User: A tryptophan on one of the strands stands out at this site on the ribosomal-protein-alanine acetyltransferase of Candidatus Avacidaminococcus intestinavium.

The target sequence is: MGKTAKEGIATRELSASDLKVVQAIGQESFHDSWAVESWLAELNSSITKYIVLEQEGIIKGFAGFWLIAGEAQVTRVAVAKDERGKGLGKMLTEALVAAAWKEGAEAVTLEVRKSNLTAQTVYAKTGFTVSGVRPNYYEDNREDAIIMWLYR

The starting minibinder is: MTKEEEYEALLKEFKELKKKQAAKFMEYMGKKMSGPVGMSEDAYDEEMDNMQQELFEMGERLMELWKQMKELEQ

Predicted starting complex, target first:
Amino acid sequence: MGKTAKEGIATRELSASDLKVVQAIGQESFHDSWAVESWLAELNSSITKYIVLEQEGIIKGFAGFWLIAGEAQVTRVAVAKDERGKGLGKMLTEALVAAAWKEGAEAVTLEVRKSNLTAQTVYAKTGFTVSGVRPNYYEDNREDAIIMWLYR
Amino acid sequence: MTKEEEYEALLKEFKELKKKQAAKFMEYMGKKMSGPVGMSEDAYDEEMDNMQQELFEMGERLMELWKQMKELEQ
Repeated sequence: MGKTAKEGIATRELSASDLKVVQAIGQESFHDSWAVESWLAELNSSITKYIVLEQEGIIKGFAGFWLIAGEAQVTRVAVAKDERGKGLGKMLTEALVAAAWKEGAEAVTLEVRKSNLTAQTVYAKTGFTVSGVRPNYYEDNREDAIIMWLYR
Repeated sequence: MTKEEEYEALLKEFKELKKKQAAKFMEYMGKKMSGPVGMSEDAYDEEMDNMQQELFEMGERLMELWKQMKELEQ
């Protein structure tokens, strides 16, 4: 059957007023989620770009990157736990890549848990290629990270 | 060979290799989801390691091709 309707879906820049919701989604998604002070520093940085994905005005996910030497190095991609499995991760990833190209990136790179097969599949379908591994990368369980790249 | 011809040859190889890796990756993911069906754990582990190594080698070549193309653009 179909995914939930994609009607009312949009992406936009993440702003300080979003931080309570963004922080809550981050706490669901990452062992090392950021506190508000860290988020404020990210939003004020000249090398960062963060977006939110909204459905009917409700934030369902966020993503961002650091632009360094022509490479957009993805920092976070997260969809609210109760909104996963509805295609929003792919839409958010595509929007993040588009934002990277708009900012002048020539490539996008990310790390993803070796066990996160769903995210790896989403990234591969978006055009990312697998390039390597960072052993024992994640602090919580010492899981390897798979390194993936998308070239412009 | 001109720069334009060299660039187009690199681009052709890049596109073909990217398609090849994408297909291999989907095969790898399918086998990872299925587990060691009809084989020992050791044979499965070796096959998965070999497939992963192939994926990484393709990825390294893709990055090399991309860098060469970027050099020609300068």

How do they meet?

Expert: Two binder helices lie against the target's strands and a neighbouring helix, with binder Met63 on that tryptophan, Trp149. Here, residues numbered above 100 are the target's, and the rest are the binder's. All structures and outcomes are computed, not measured.

User: Would ordering methionine 26 to glutamate give me a better binder?

Expert: No, an equivalent one is predicted, so it is not kept. Met26, on the first helix, only grazes target Thr121 and Lys125, so there seems little to lose when glutamate makes no lasting contact.

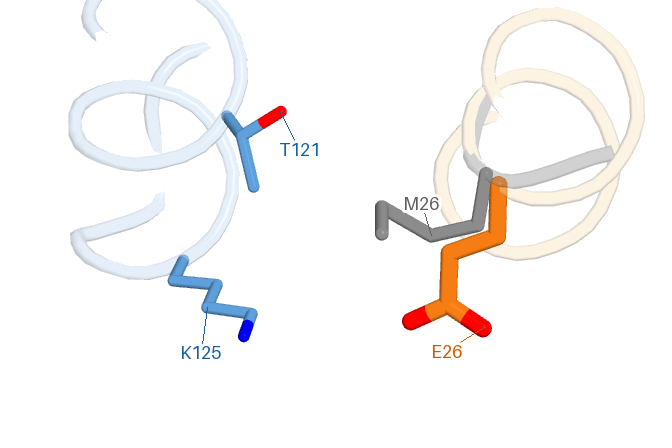
Methionine 26 to glutamate near Thr121 and Lys125, with the old side chain gray, the new one orange and target residues blue. Each close-up shows one of several predicted models, with close polar atoms joined by dashes; a bond that most other predictions lack is treated as absent in the text.

User: Does a variant with lysine 18 to glutamine, glutamine 21 to methionine, methionine 29 to arginine and methionine 63 to glutamate outperform the running best?

Expert: No, it is predicted to underperform badly, with no reliable placement. Lys18 and Gln21 normally hydrogen-bond to the target backbone at Gly127 and Val130, while the methionines cover Leu117 and Trp149. Any of these replacements could be responsible.

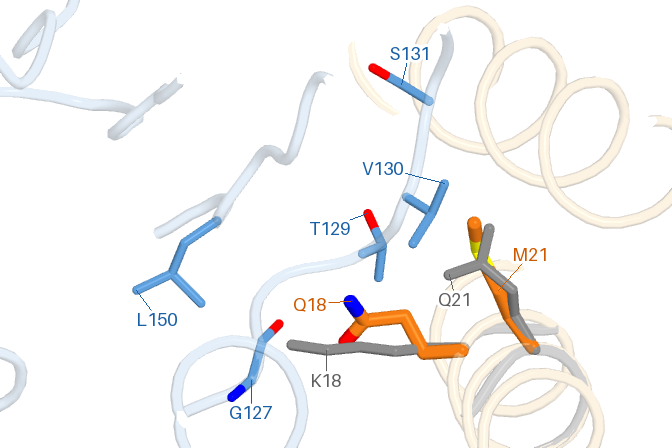
Lysine 18 to glutamine and glutamine 21 to methionine, overlaid on the earlier pose near Gly127, Thr129 and Val130.

User: Is binding worse with lysine 18 to threonine, glutamine 21 to isoleucine, phenylalanine 56 to serine and lysine 70 to asparagine?

Expert: Yes, far worse in the prediction, and its position is uncertain. Isoleucine cannot supply Gln21's side-chain hydrogen bond, and serine is too small to cover target Val130 through Val133 as Phe56 does. Their effects cannot be separated.

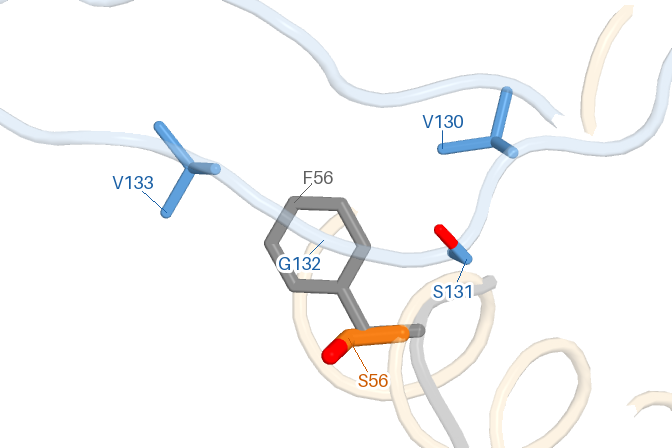
Phenylalanine 56 to serine, overlaid on the earlier pose beside Val130 through Val133.

User: Would methionine 29 to valine give me a better binder?

Expert: Yes, a better one is predicted, and it becomes the running best. Met29 rests on target Leu117, whereas valine just brushes Thr121, and Met26 now settles against Thr121. The shorter side chain may let the helices fit together more comfortably.

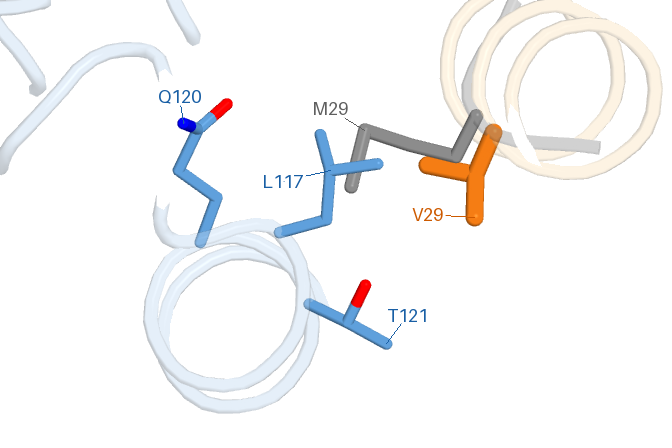
Methionine 29 to valine beside Leu117, Gln120 and Thr121.

User: Does leucine 62 to arginine outperform the running best?

Expert: No, it falls far behind, with no dependable binding mode predicted. Leu62, on the second helix, sits against target Thr129, where a long, charged side chain probably fits poorly.

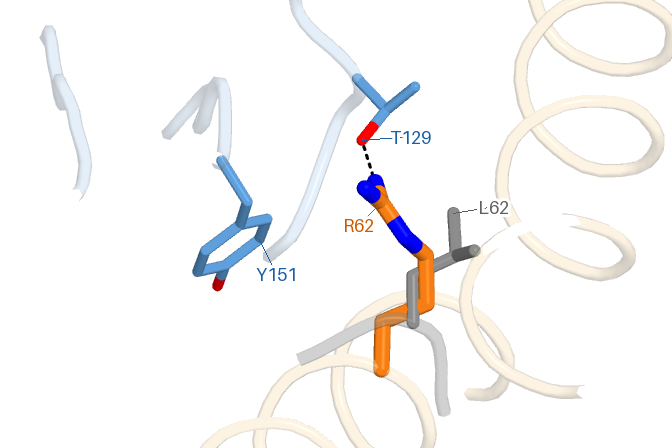
Leucine 62 to arginine near Thr129 and Tyr151.

User: Is phenylalanine 25 to tyrosine worse at binding?

Expert: Yes, it is predicted to be worse. Tyrosine keeps the ring's contacts with target Gln120, Ala124 and Val130, reaches Met148 and hydrogen-bonds to Gln120. Those gains do not explain the decline, though burying a hydroxyl may cost more than the bond returns.

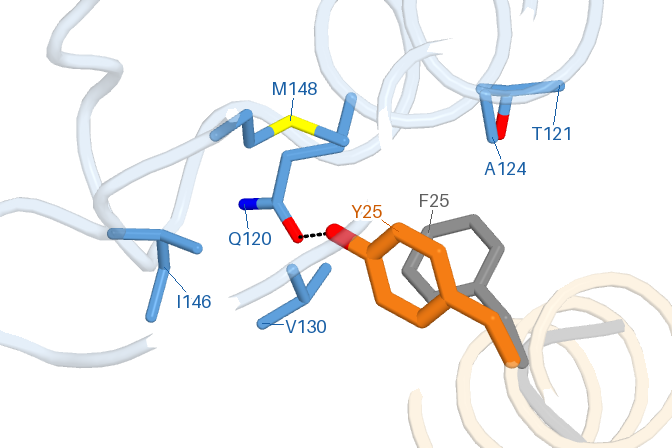
Phenylalanine 25 to tyrosine among Gln120, Ala124, Val130 and Met148.

User: Would phenylalanine 25 to glutamine give me a better binder?

Expert: No, a much worse one is expected, with no trustworthy placement. Together with tyrosine, this suggests that the space between target Ala124 and Val130 prefers a large, wholly nonpolar side chain.

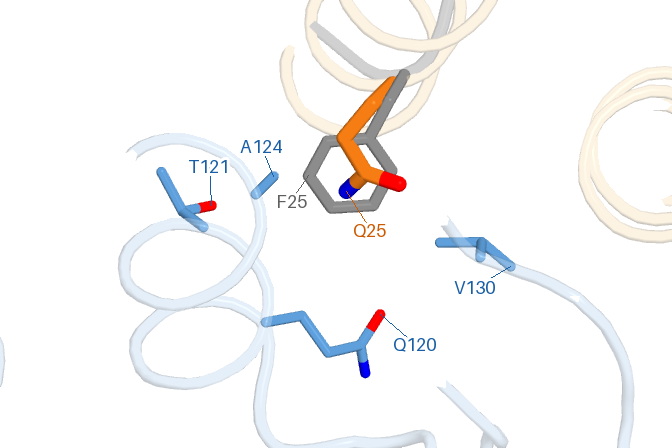
Phenylalanine 25 to glutamine, overlaid on the earlier pose by Gln120, Ala124 and Val130.

User: Does leucine 62 to isoleucine outperform the running best?

Expert: No, they are predicted to perform alike, so leucine stays. Isoleucine holds target Thr129 and adds Tyr151, while Lys18 loses its hold on Gly127, perhaps an even trade.

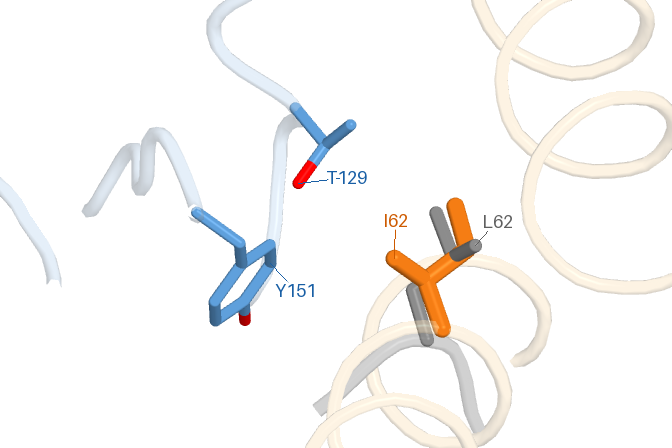
Leucine 62 to isoleucine beside Thr129 and Tyr151.

User: Is glutamine 21 to lysine worse at binding?

Expert: Yes, the prediction is far worse and gives no convincing complex. Gln21 lies against target Thr129 and hydrogen-bonds to the Val130 backbone. Its neutral amide probably suits that strand better than a longer, charged side chain.

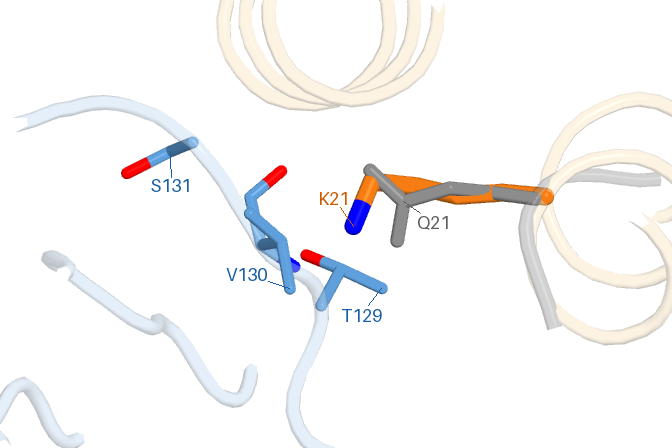
Glutamine 21 to lysine, overlaid on the earlier pose by Thr129, Val130 and Ser131.

User: Would combining glutamine 21 to histidine, methionine 33 to tyrosine, tryptophan 66 to phenylalanine and lysine 70 to asparagine give me a better binder?

Expert: No, a far worse one is predicted. His21 preserves the backbone bond, Tyr33 meets target Leu117, and Asn70 hydrogen-bonds to Glu106. However, the smaller ring at 66 loses Ala107, and Lys18 leaves Gly127 and Thr129. These losses may outweigh the gains.

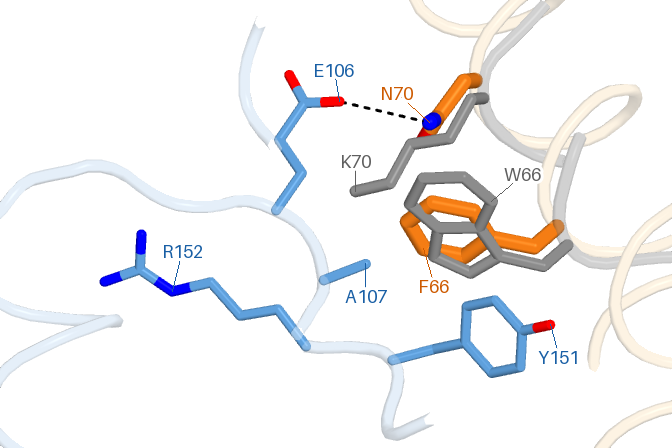
Tryptophan 66 to phenylalanine and lysine 70 to asparagine near Glu106, Ala107 and Tyr151.

User: Does a variant with phenylalanine 14 to methionine, valine 29 to asparagine, phenylalanine 56 to lysine and methionine 63 to serine outperform the running best?

Expert: No, it underperforms heavily in the prediction and has no clear placement. It removes the ring on target Tyr151, the ring across Val130 through Val133 and the methionine on Trp149, plausibly too much hydrophobic contact at once.

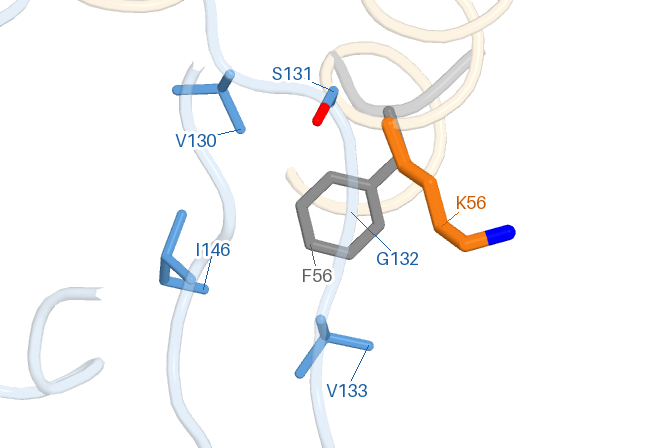
Phenylalanine 56 to lysine, overlaid on the earlier pose by Val130 through Val133 and Ile146.

User: Is lysine 70 to serine worse at binding?

Expert: Yes, it is predicted to be far worse, without a credible binding mode. Lys70 only skims target Glu106, so contacts do not explain a drop this large, though charge attraction may matter. The earlier variants with Asn70 may also have suffered from losing this lysine.

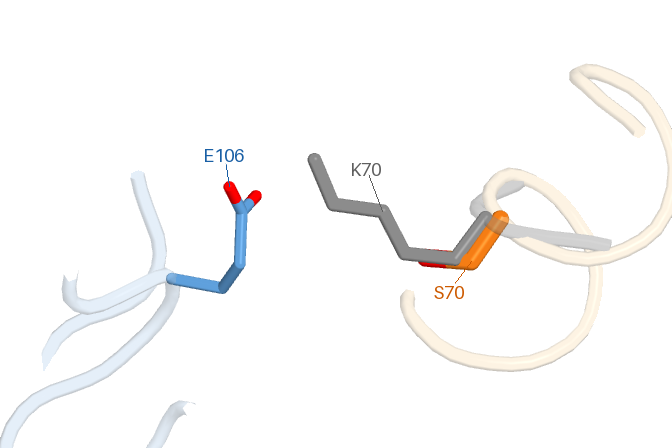
Lysine 70 to serine, overlaid on the earlier pose near Glu106.

User: Would lysine 32 to leucine give me a better binder?

Expert: No, a worse one is expected. Both side chains lean on target Leu117, but with leucine, Phe56 on the other helix loses Ser131. The replacement may subtly disturb the wider fit.

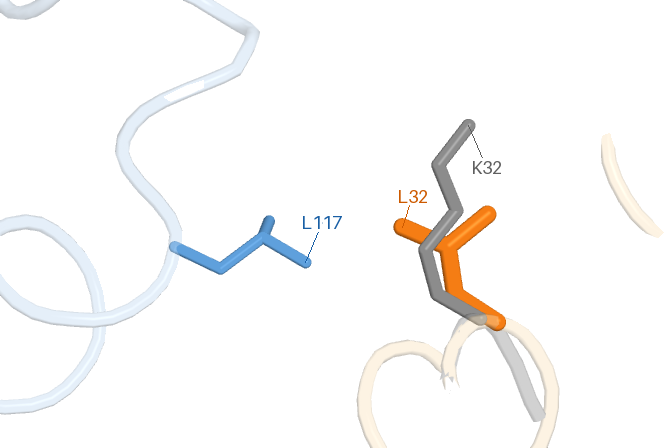
Lysine 32 to leucine beside Leu117.

User: Does a variant with tyrosine 28 to valine, glutamine 52 to aspartate, leucine 55 to proline and lysine 70 to tyrosine outperform the running best?

Expert: No, it is predicted to trail badly. Position 28 stays clear of the target, Asp52 loses a faint contact with Ile146, and Tyr70 leaves Glu106. The binder shifts, and Gln21, Phe56 and Trp66 each lose a contact. Proline may distort the second helix, but its effect is not isolated.

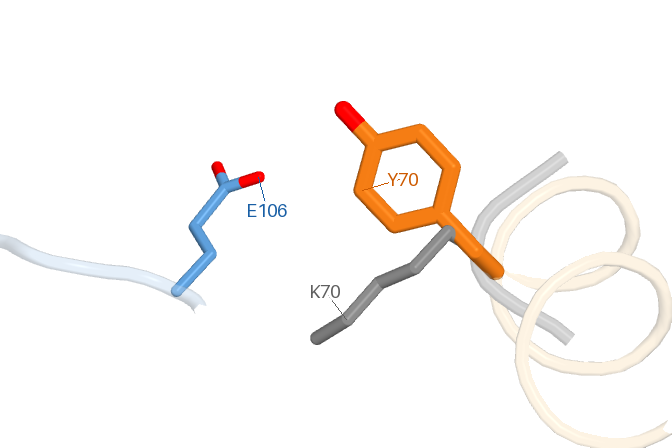
Lysine 70 to tyrosine near Glu106.

User: Is methionine 63 to valine worse at binding?

Expert: Yes, the prediction is worse. Methionine spans target Trp149 and Tyr151, while valine touches only Tyr151, and Phe56 loses Ser131. Reaching the tryptophan seems to take a longer side chain.

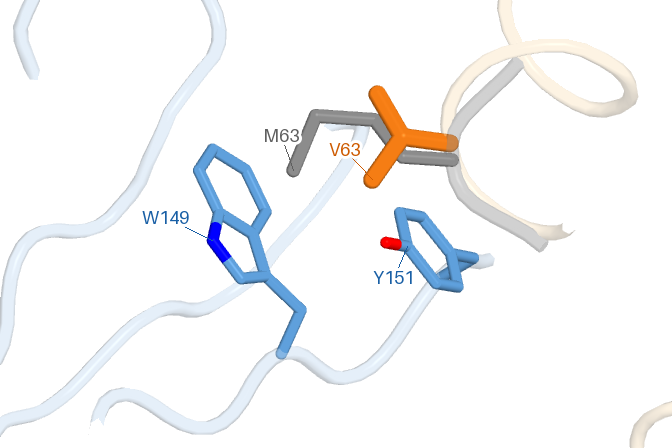
Methionine 63 to valine beside Trp149 and Tyr151.

User: Would combining phenylalanine 25 to tyrosine, phenylalanine 56 to tyrosine, glutamate 60 to alanine and lysine 70 to arginine give me a better binder?

Expert: No, a far worse one is predicted, although Arg70 forms a salt bridge with target Glu106 and Tyr25 bonds to Gln120. Positions 56 and 60 both lose Ser131. Tyr25 is unfavorable alone and may account for part of the drop.

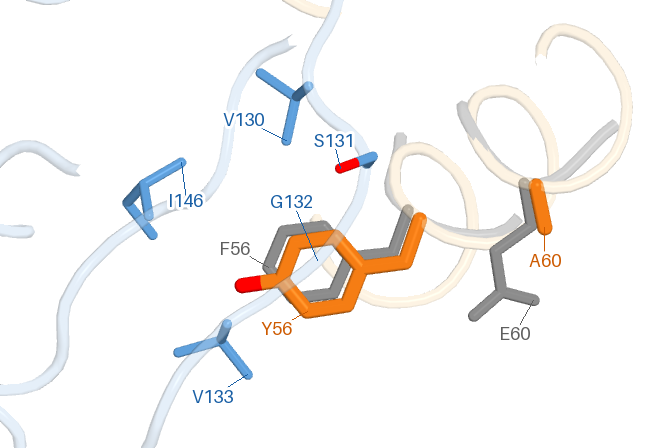
Phenylalanine 56 to tyrosine and glutamate 60 to alanine near Val130 through Val133.

User: Does a variant with alanine 22 to leucine, methionine 26 to glutamate, methionine 33 to glutamate and glutamine 52 to leucine outperform the running best?

Expert: Yes, it is predicted to outperform, and all four replacements carry forward. Leu22 reaches target Ala124, which alanine does not, Leu52 firms up a faint contact with Ile146, and Leu55 now rests on Val130. Glu26 gives up Thr121 and only grazes Lys125, while position 33 still just brushes Leu117. Added hydrophobic contact is the likely benefit, though no single replacement can take the credit.

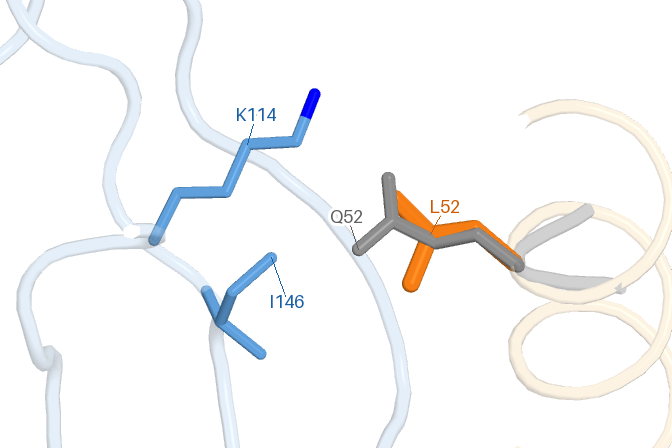
Glutamine 52 to leucine near Lys114 and Ile146.

User: Is glutamate 26 to lysine worse at binding?

Expert: No, they are predicted to be comparable, so glutamate stays. Lysine loses the faint contact with target Lys125, suggesting that charge matters little at this edge.

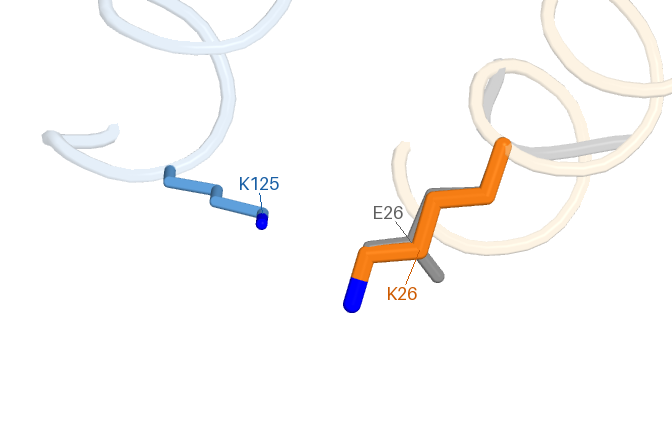
Glutamate 26 to lysine near Lys125.

User: Which design is best overall, and what does this target want?

Expert: The best carries Leu22, Glu26, Val29, Glu33 and Leu52, and is predicted to bind far better than the start.

Its sequence is: MTKEEEYEALLKEFKELKKKQLAKFEEYVGKKESGPVGMSEDAYDEEMDNMLQELFEMGERLMELWKQMKELEQ

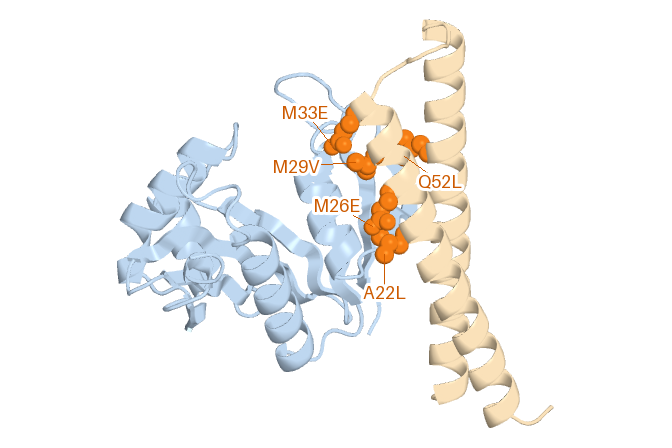
The final complex, with the target pale blue, the binder pale orange and side chains that differ from the start as orange spheres.

The predictions favor a broad hydrophobic face: Phe25 against target Ala124 and Val130, Phe56 across Val130 through Val133, leucine or isoleucine at 62 on Thr129, the long Met63 on Trp149, and Phe14 and Trp66 on Tyr151. They also favor the compact Val29, which joins Lys32 on Leu117 in the final model, and the set of replacements that puts Leu22 on Ala124 and Leu52 on Ile146.

Polar contacts complete the modelled interface: Lys18 and Gln21 bond to the target backbone, and Lys70 now forms a salt bridge with Glu106. Position 26 tolerates either charge. The predictions disfavor polar groups at 25, lysine at 21, arginine at 62, leucine at 32, valine at 63 and serine at 70.